Varying a minibinder against a cyanobacterial glyoxalase-domain protein

The target is a glyoxalase/fosfomycin resistance/dioxygenase domain-containing protein from Cyanophyceae.

Target sequence: MKVFRVTHSKSPPPIDQQITFLYTNDLATSTEFYEDKLGLKLWLDQGSCRIYTVTGSGYLGLCQRNESATKEDAVRTGIIFTIVTQLVDQWYEYLK

Starting minibinder sequence: NNRLYLIIQEFLRLKGGGQLSLYKIIEIDEDTTDEDMLEMAKETLDNLGIEHDFTLEDIDEDGYIKINDDVTLQINKVRI

Predicted complex (target, then binder):
Amino acid sequence: MKVFRVTHSKSPPPIDQQITFLYTNDLATSTEFYEDKLGLKLWLDQGSCRIYTVTGSGYLGLCQRNESATKEDAVRTGIIFTIVTQLVDQWYEYLK
Amino acid sequence: NNRLYLIIQEFLRLKGGGQLSLYKIIEIDEDTTDEDMLEMAKETLDNLGIEHDFTLEDIDEDGYIKINDDVTLQINKVRI
């Protein structure tokens, strides 16, 4: 059966870290819960997003929802599964 | 310990719905300009074979720019 052999023709590139991004209406208030209550350690501050170490190679990003911006909103809402990688080219080729 | 980084994040619309983002972190120096960062982002798109024609003016206040129906970038500079 050639179908099974095709599925073994390549493997995905490695994943360096994983970030889950959440969007909040009030970043300052949400920060109190995740930083102060849960005790998550800040890894990166992007300004409108703050990224925390959760455990190992797992991270949580909290982002301010931009209610004044009317541009593309599909990427700034809900939950975004994110792969941290230096091999973006290989990922893109793999996902084609 | 006071290092500067360029973050290039690509949001990819997946066939069948949903999205995946790819987050790349590149160390830069204090001399790196906004134009330099723009060119680094364009080079990433060039390497992916993705057509683009944007300028710094097209990037919104949070660093986002829609490239096409399937690809959006966010470009950020952060200090760690």

All structures and binding effects described here are computed predictions, not laboratory measurements.

The first step puts valine in place of the binder's Leu12, and predicted affinity is lower. Leucine, on the first strand, rests against Tyr92 in a target helix, whereas valine only grazes it. Both are hydrophobic, so the shorter reach is the likely cause. The starting design remains the incumbent, the best so far and the basis for the next change.

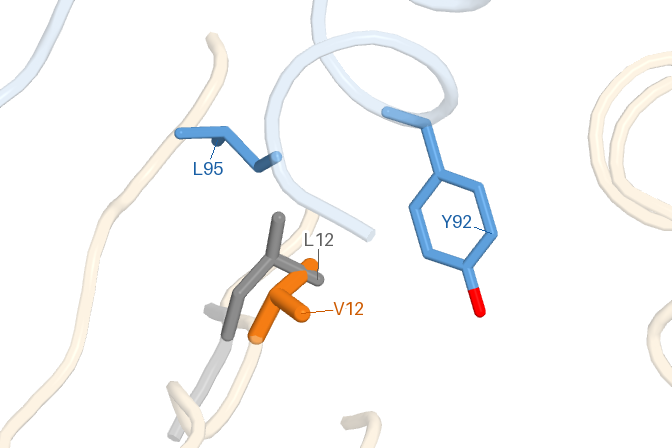
Valine in place of Leu12 near target Tyr92 and Leu95, with the old side chain gray, the new one orange and target residues blue. Each close-up shows one of several predicted models, with close polar atoms joined by dashes; only those that persist from model to model count as bonds in the text.

Alanine in place of Ile7, on the same strand, is predicted to weaken binding. Isoleucine lies against target Gln46, while alanine's lone methyl group finds no lasting partner. Binder Gln9 gains a hydrogen bond to target Thr82, but binder Ile25 loses touch with target Trp43. The new bond apparently does not repay the lost packing.

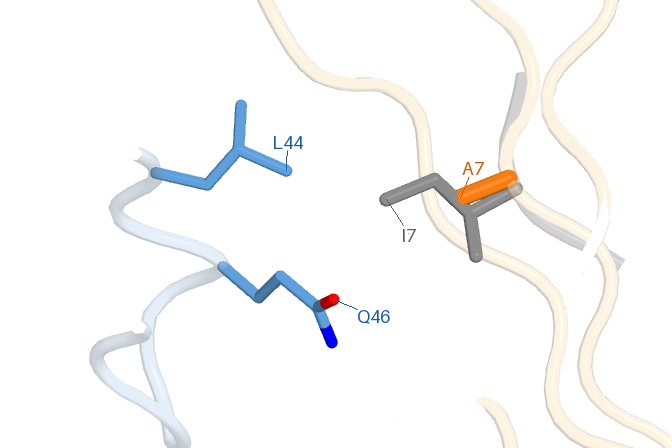
Alanine in place of Ile7, with target Leu44 and Gln46.

The next step combines arginine in place of Ser21, aspartate in place of Tyr23 and phenylalanine in place of Tyr64, giving a far poorer predicted binder. In the incumbent, Ser21 and Tyr23 pair the second strand with the target through backbone hydrogen bonds to Phe81, Ile83 and Thr85. The binder's Tyr23 also fills a largely hydrophobic site, and Tyr64, on the third strand, hydrogen bonds to the target's own Tyr23. The variant cannot be placed reliably on the target. Burying aspartate's charge is a plausible cost, but the three effects cannot be separated.

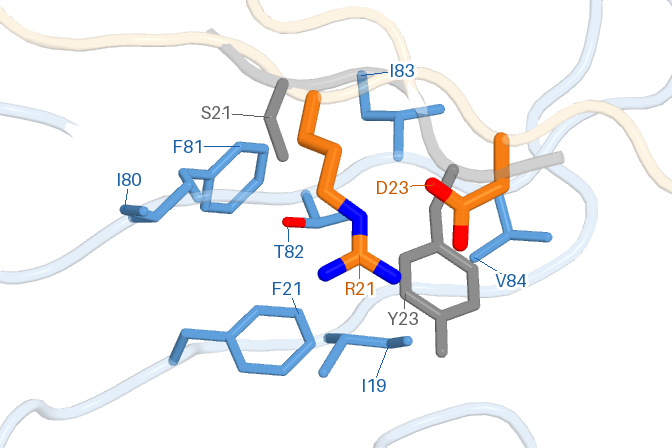
Aspartate in place of Tyr23 and arginine in place of Ser21, with target Ile19, Phe21 and Ile80 through Val84.

Leucine in place of Phe11, on the first strand, is predicted to impair binding. The phenyl ring spans target Val75 and Ile80, and leucine keeps only Val75. This patch seems to reward a side chain broad enough to cover both.

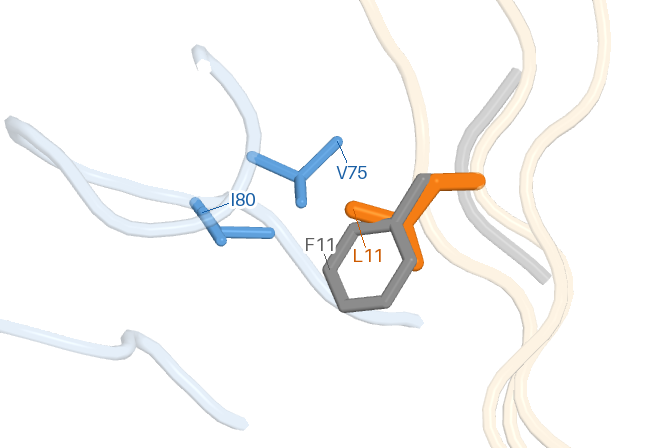
Leucine in place of Phe11, with target Val75 and Ile80.

With valine in place of Leu22, glutamate in place of Asp60 and leucine in place of the binder's Ile80, predicted affinity is much lower. Originally, Leu22 on the second strand nestles among target Ile83, Val88 and Trp91, Asp60 in a loop forms a salt bridge with target Arg76, and Ile80 on the fourth strand meets target Leu44. Valine may underfill the first of these sites, though without a trustworthy model of the complex, and with three changes at once, that is conjecture.

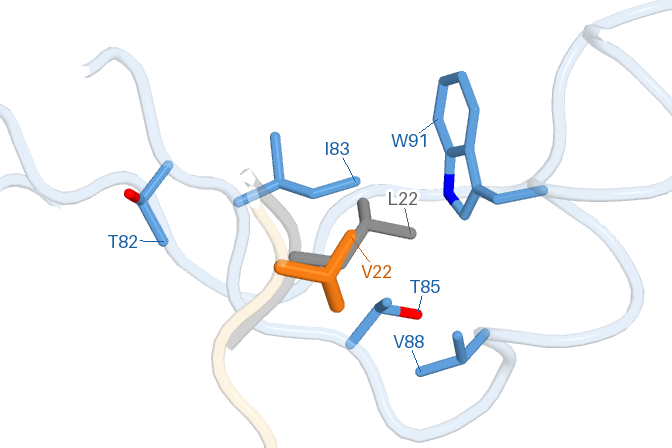
Valine in place of Leu22, with target Ile83, Thr85, Val88 and Trp91.

Tryptophan in place of Phe11 is predicted to weaken binding greatly. No dependable bound arrangement emerges, but the double ring may be too bulky for the space phenylalanine occupies beside target Val75 and Ile80. Together with the leucine result, this suggests a narrow preference in size and shape.

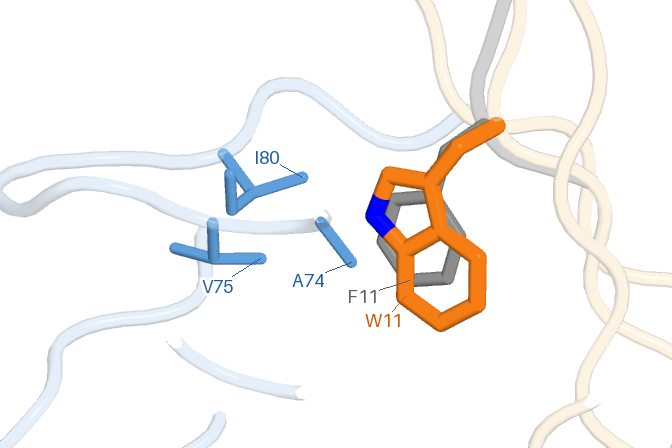
Tryptophan in place of Phe11, with target Ala74, Val75 and Ile80.

A design with isoleucine in place of Phe11, alanine in place of Leu12 and valine in place of Ile80 is a poorer predicted binder. Each change shrinks a side chain that touches the target, at Val75 and Ile80, at Tyr92 and at Leu44 respectively. Thinner packing would fit the earlier steps, although the new contacts are uncertain.

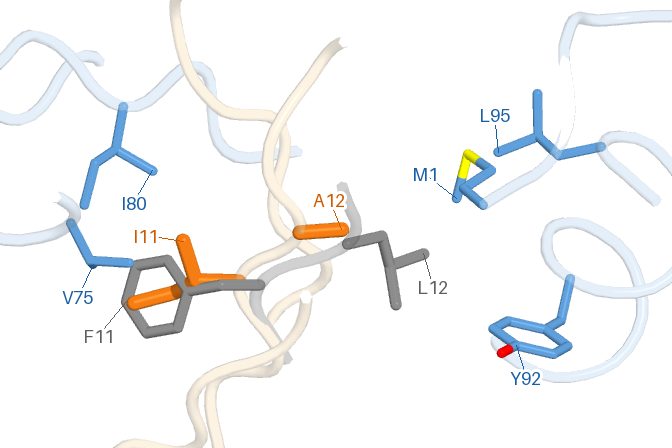
Isoleucine in place of Phe11 and alanine in place of Leu12, with target Val75, Ile80, Tyr92 and Leu95.

Tyrosine in place of Ile50, in a binder loop, leaves predicted affinity about the same. The position gives up its contact with target Tyr92, and binder Leu48 leaves target Val88 and Asp89. Meanwhile binder Asn47 touches and hydrogen bonds to Asp89, and binder Phe11 reaches target Ala74. Gains and losses may cancel, and the incumbent stays.

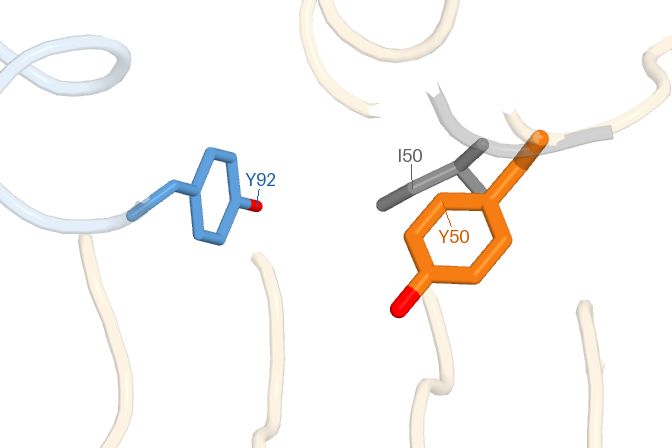
Tyrosine in place of Ile50, with target Tyr92.

Isoleucine in place of the binder's Tyr23 is predicted to impair binding severely. Tyrosine contacts target Ile19, Phe21, Leu44, Ile51, Thr82 and Val84, and both touches and hydrogen bonds to Gln46. The variant has no reliable placement. Hydrophobicity alone seems insufficient here, since isoleucine offers neither a long flat ring nor a polar tip.

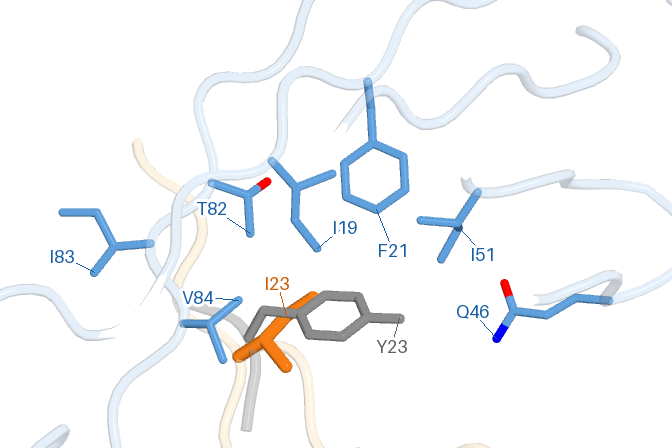
Isoleucine in place of Tyr23, with target Ile19, Phe21, Gln46, Ile51 and Thr82 through Val84.

Serine in place of Leu22 makes a much poorer predicted binder. The model cannot settle how it docks, but a small polar side chain would probably leave target Ile83, Val88 and Trp91 without the hydrophobic cover that leucine supplies.

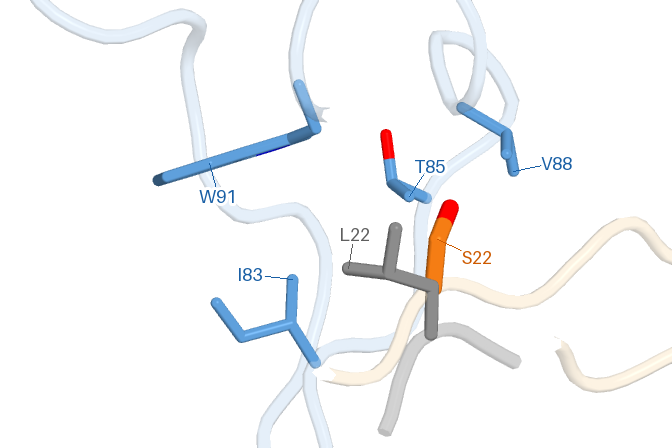
Serine in place of Leu22, laid onto the incumbent's pose, with target Ile83, Thr85, Val88 and Trp91.

Methionine in place of Ile25, on the second strand, is predicted to strengthen binding. It keeps the contact with target Trp43 and the backbone hydrogen bond to Gln86, and adds Leu44. Its longer, unbranched chain probably extends where isoleucine cannot. This variant becomes the incumbent.

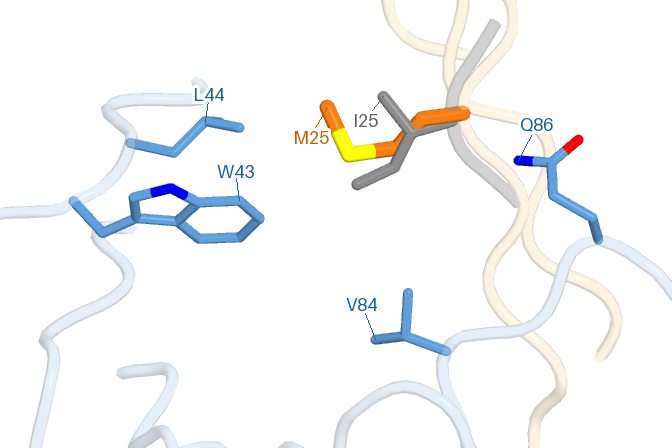
Methionine in place of Ile25, with target Trp43, Leu44, Val84 and Gln86.

With glutamine in place of Ile80, at the binder's C-terminus, predicted affinity is higher. Glutamine still leans on target Leu44, and it adds a hydrogen bond to the backbone of target Trp43. That bond may outweigh the loss of contact between binder Ile7 and target Gln46. The change is carried forward.

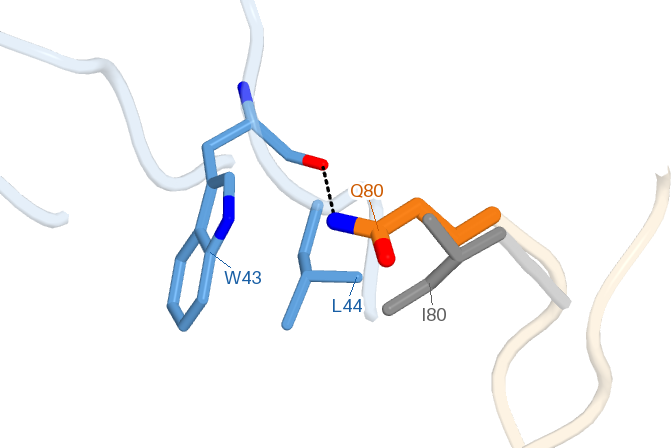
Glutamine in place of Ile80, with target Trp43 and Leu44.

Glutamate in place of Met25 is predicted to weaken binding sharply. The bound structure is uncertain, but a carboxylate is likely a poor partner for target Trp43 and Leu44, which methionine covers. Length seems to help here only when it is nonpolar, and methionine stays.

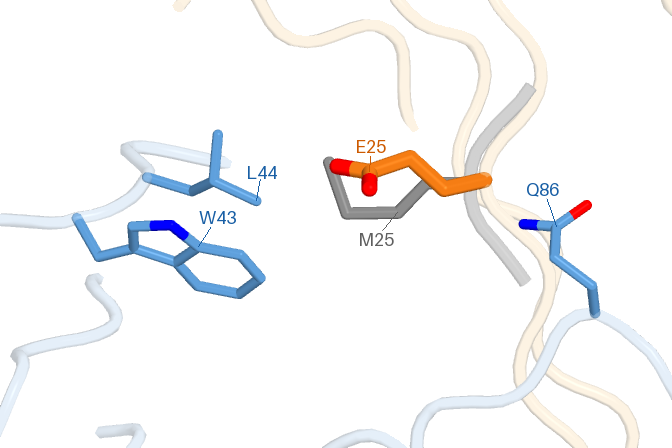
Glutamate in place of Met25, laid onto the incumbent's pose, with target Trp43, Leu44 and Gln86.

Methionine in place of Leu48, in the binder's first helix, yields a better predicted binder and a new incumbent. Both residues touch target Val88, Asp89 and Tyr92, and elsewhere binder Tyr64 loses its hydrogen bond to target Tyr23. The contacts do not explain the gain.

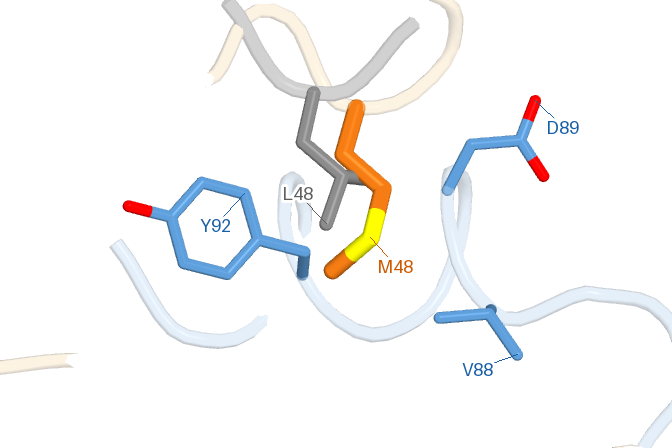
Methionine in place of Leu48, with target Val88, Asp89 and Tyr92.

Valine in place of each of Glu10, Gln19 and Tyr64 is predicted to improve binding, and all three are kept. On the second strand, position 19 trades a hydrogen bond to the backbone of target Ala74 for contact with target Ile80, while retaining Val75. Position 64 keeps target Arg76 but releases Val75, and position 10, on the first strand, only brushes target Val88 either way. Elsewhere, binder Phe11, Leu22 and Thr44 gain contacts with target Arg76, Thr85 and Val88 respectively, while binder Leu20 leaves target Phe81 and Ile83, and binder Asp60 loses its salt bridge. Valine suits strands and nonpolar patches, which may help, but no single change can take the credit.

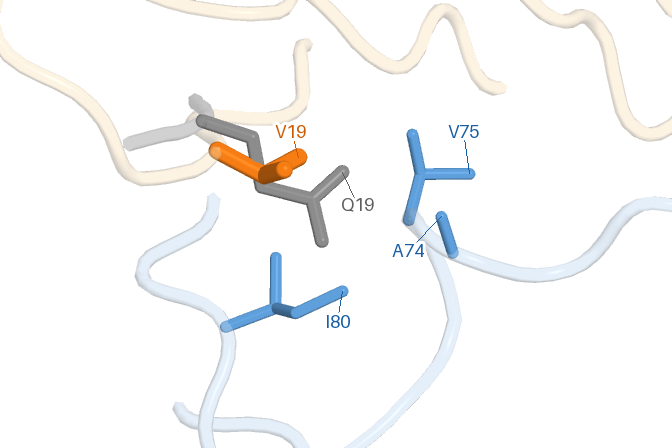
Valine in place of Gln19, with target Ala74, Val75 and Ile80.

Arginine in place of Phe11, arginine in place of Gln74 and phenylalanine in place of Asn76 together lower predicted affinity. On the fourth strand, Phe76 settles against target Gln46, which asparagine only skims, and position 74 stays peripheral. Arg11 hardly meets the patch its predecessor covers at target Val75, Arg76 and Ile80, and binder Val19 and Val64 come away from it too. Those losses probably outweigh the new packing, including that gained by binder Val10 and Leu20, though the changes are not tested separately. None is kept.

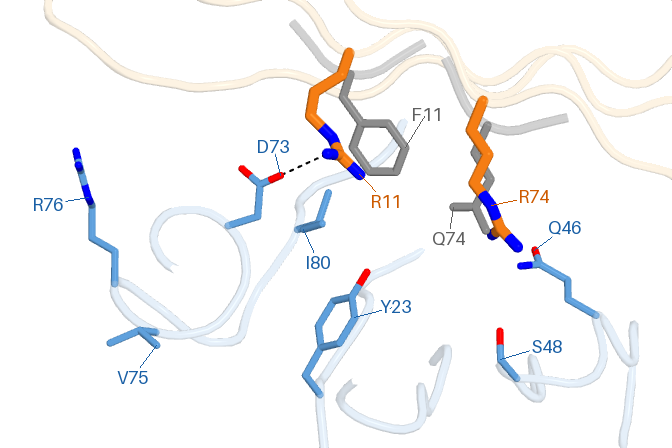
Arginine in place of both Phe11 and Gln74, with target Gln46, Ser48, Val75, Arg76 and Ile80.

The best design of the series carries Val10, Val19, Met25, Met48, Val64 and Gln80. It is a far better predicted binder than the start, and its interface is modelled with confidence.

Final sequence: NNRLYLIIQVFLRLKGGGVLSLYKMIEIDEDTTDEDMLEMAKETLDNMGIEHDFTLEDIDEDGVIKINDDVTLQINKVRQ

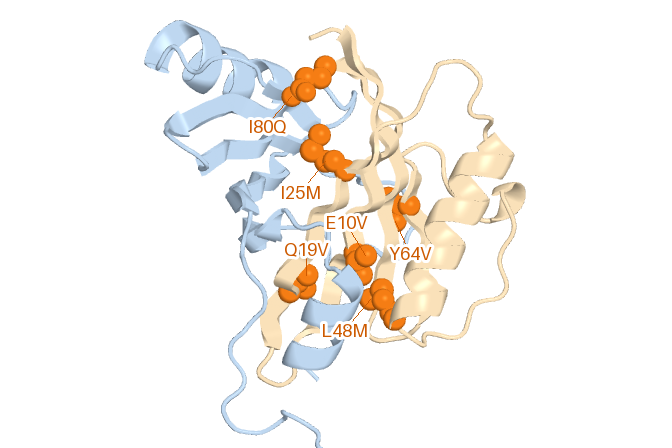
The whole final complex, with the target pale blue, the binder pale orange and side chains that differ from the start as orange spheres.

The predictions favor a binder whose second strand pairs with the target backbone through Ser21 and Tyr23. Along that strand they favor leucine at 22 against target Ile83, Val88 and Trp91, tyrosine at 23 between target Phe21 and Gln46, and a long nonpolar methionine at 25 over target Trp43 and Leu44. Around this core, they prefer phenylalanine at 11 on target Val75 and Ile80, leucine at 12 and methionine at 48 against the helix bearing target Tyr92, and a glutamine at 80 that can both pack and hydrogen bond. The valines at 10, 19 and 64 are supported only as a group. The changes to avoid, on these predictions, are shortening the side chains at 7 and 12, making 11 smaller or larger, removing the ring at 23, and putting a small polar residue at 22 or a negative charge at 25.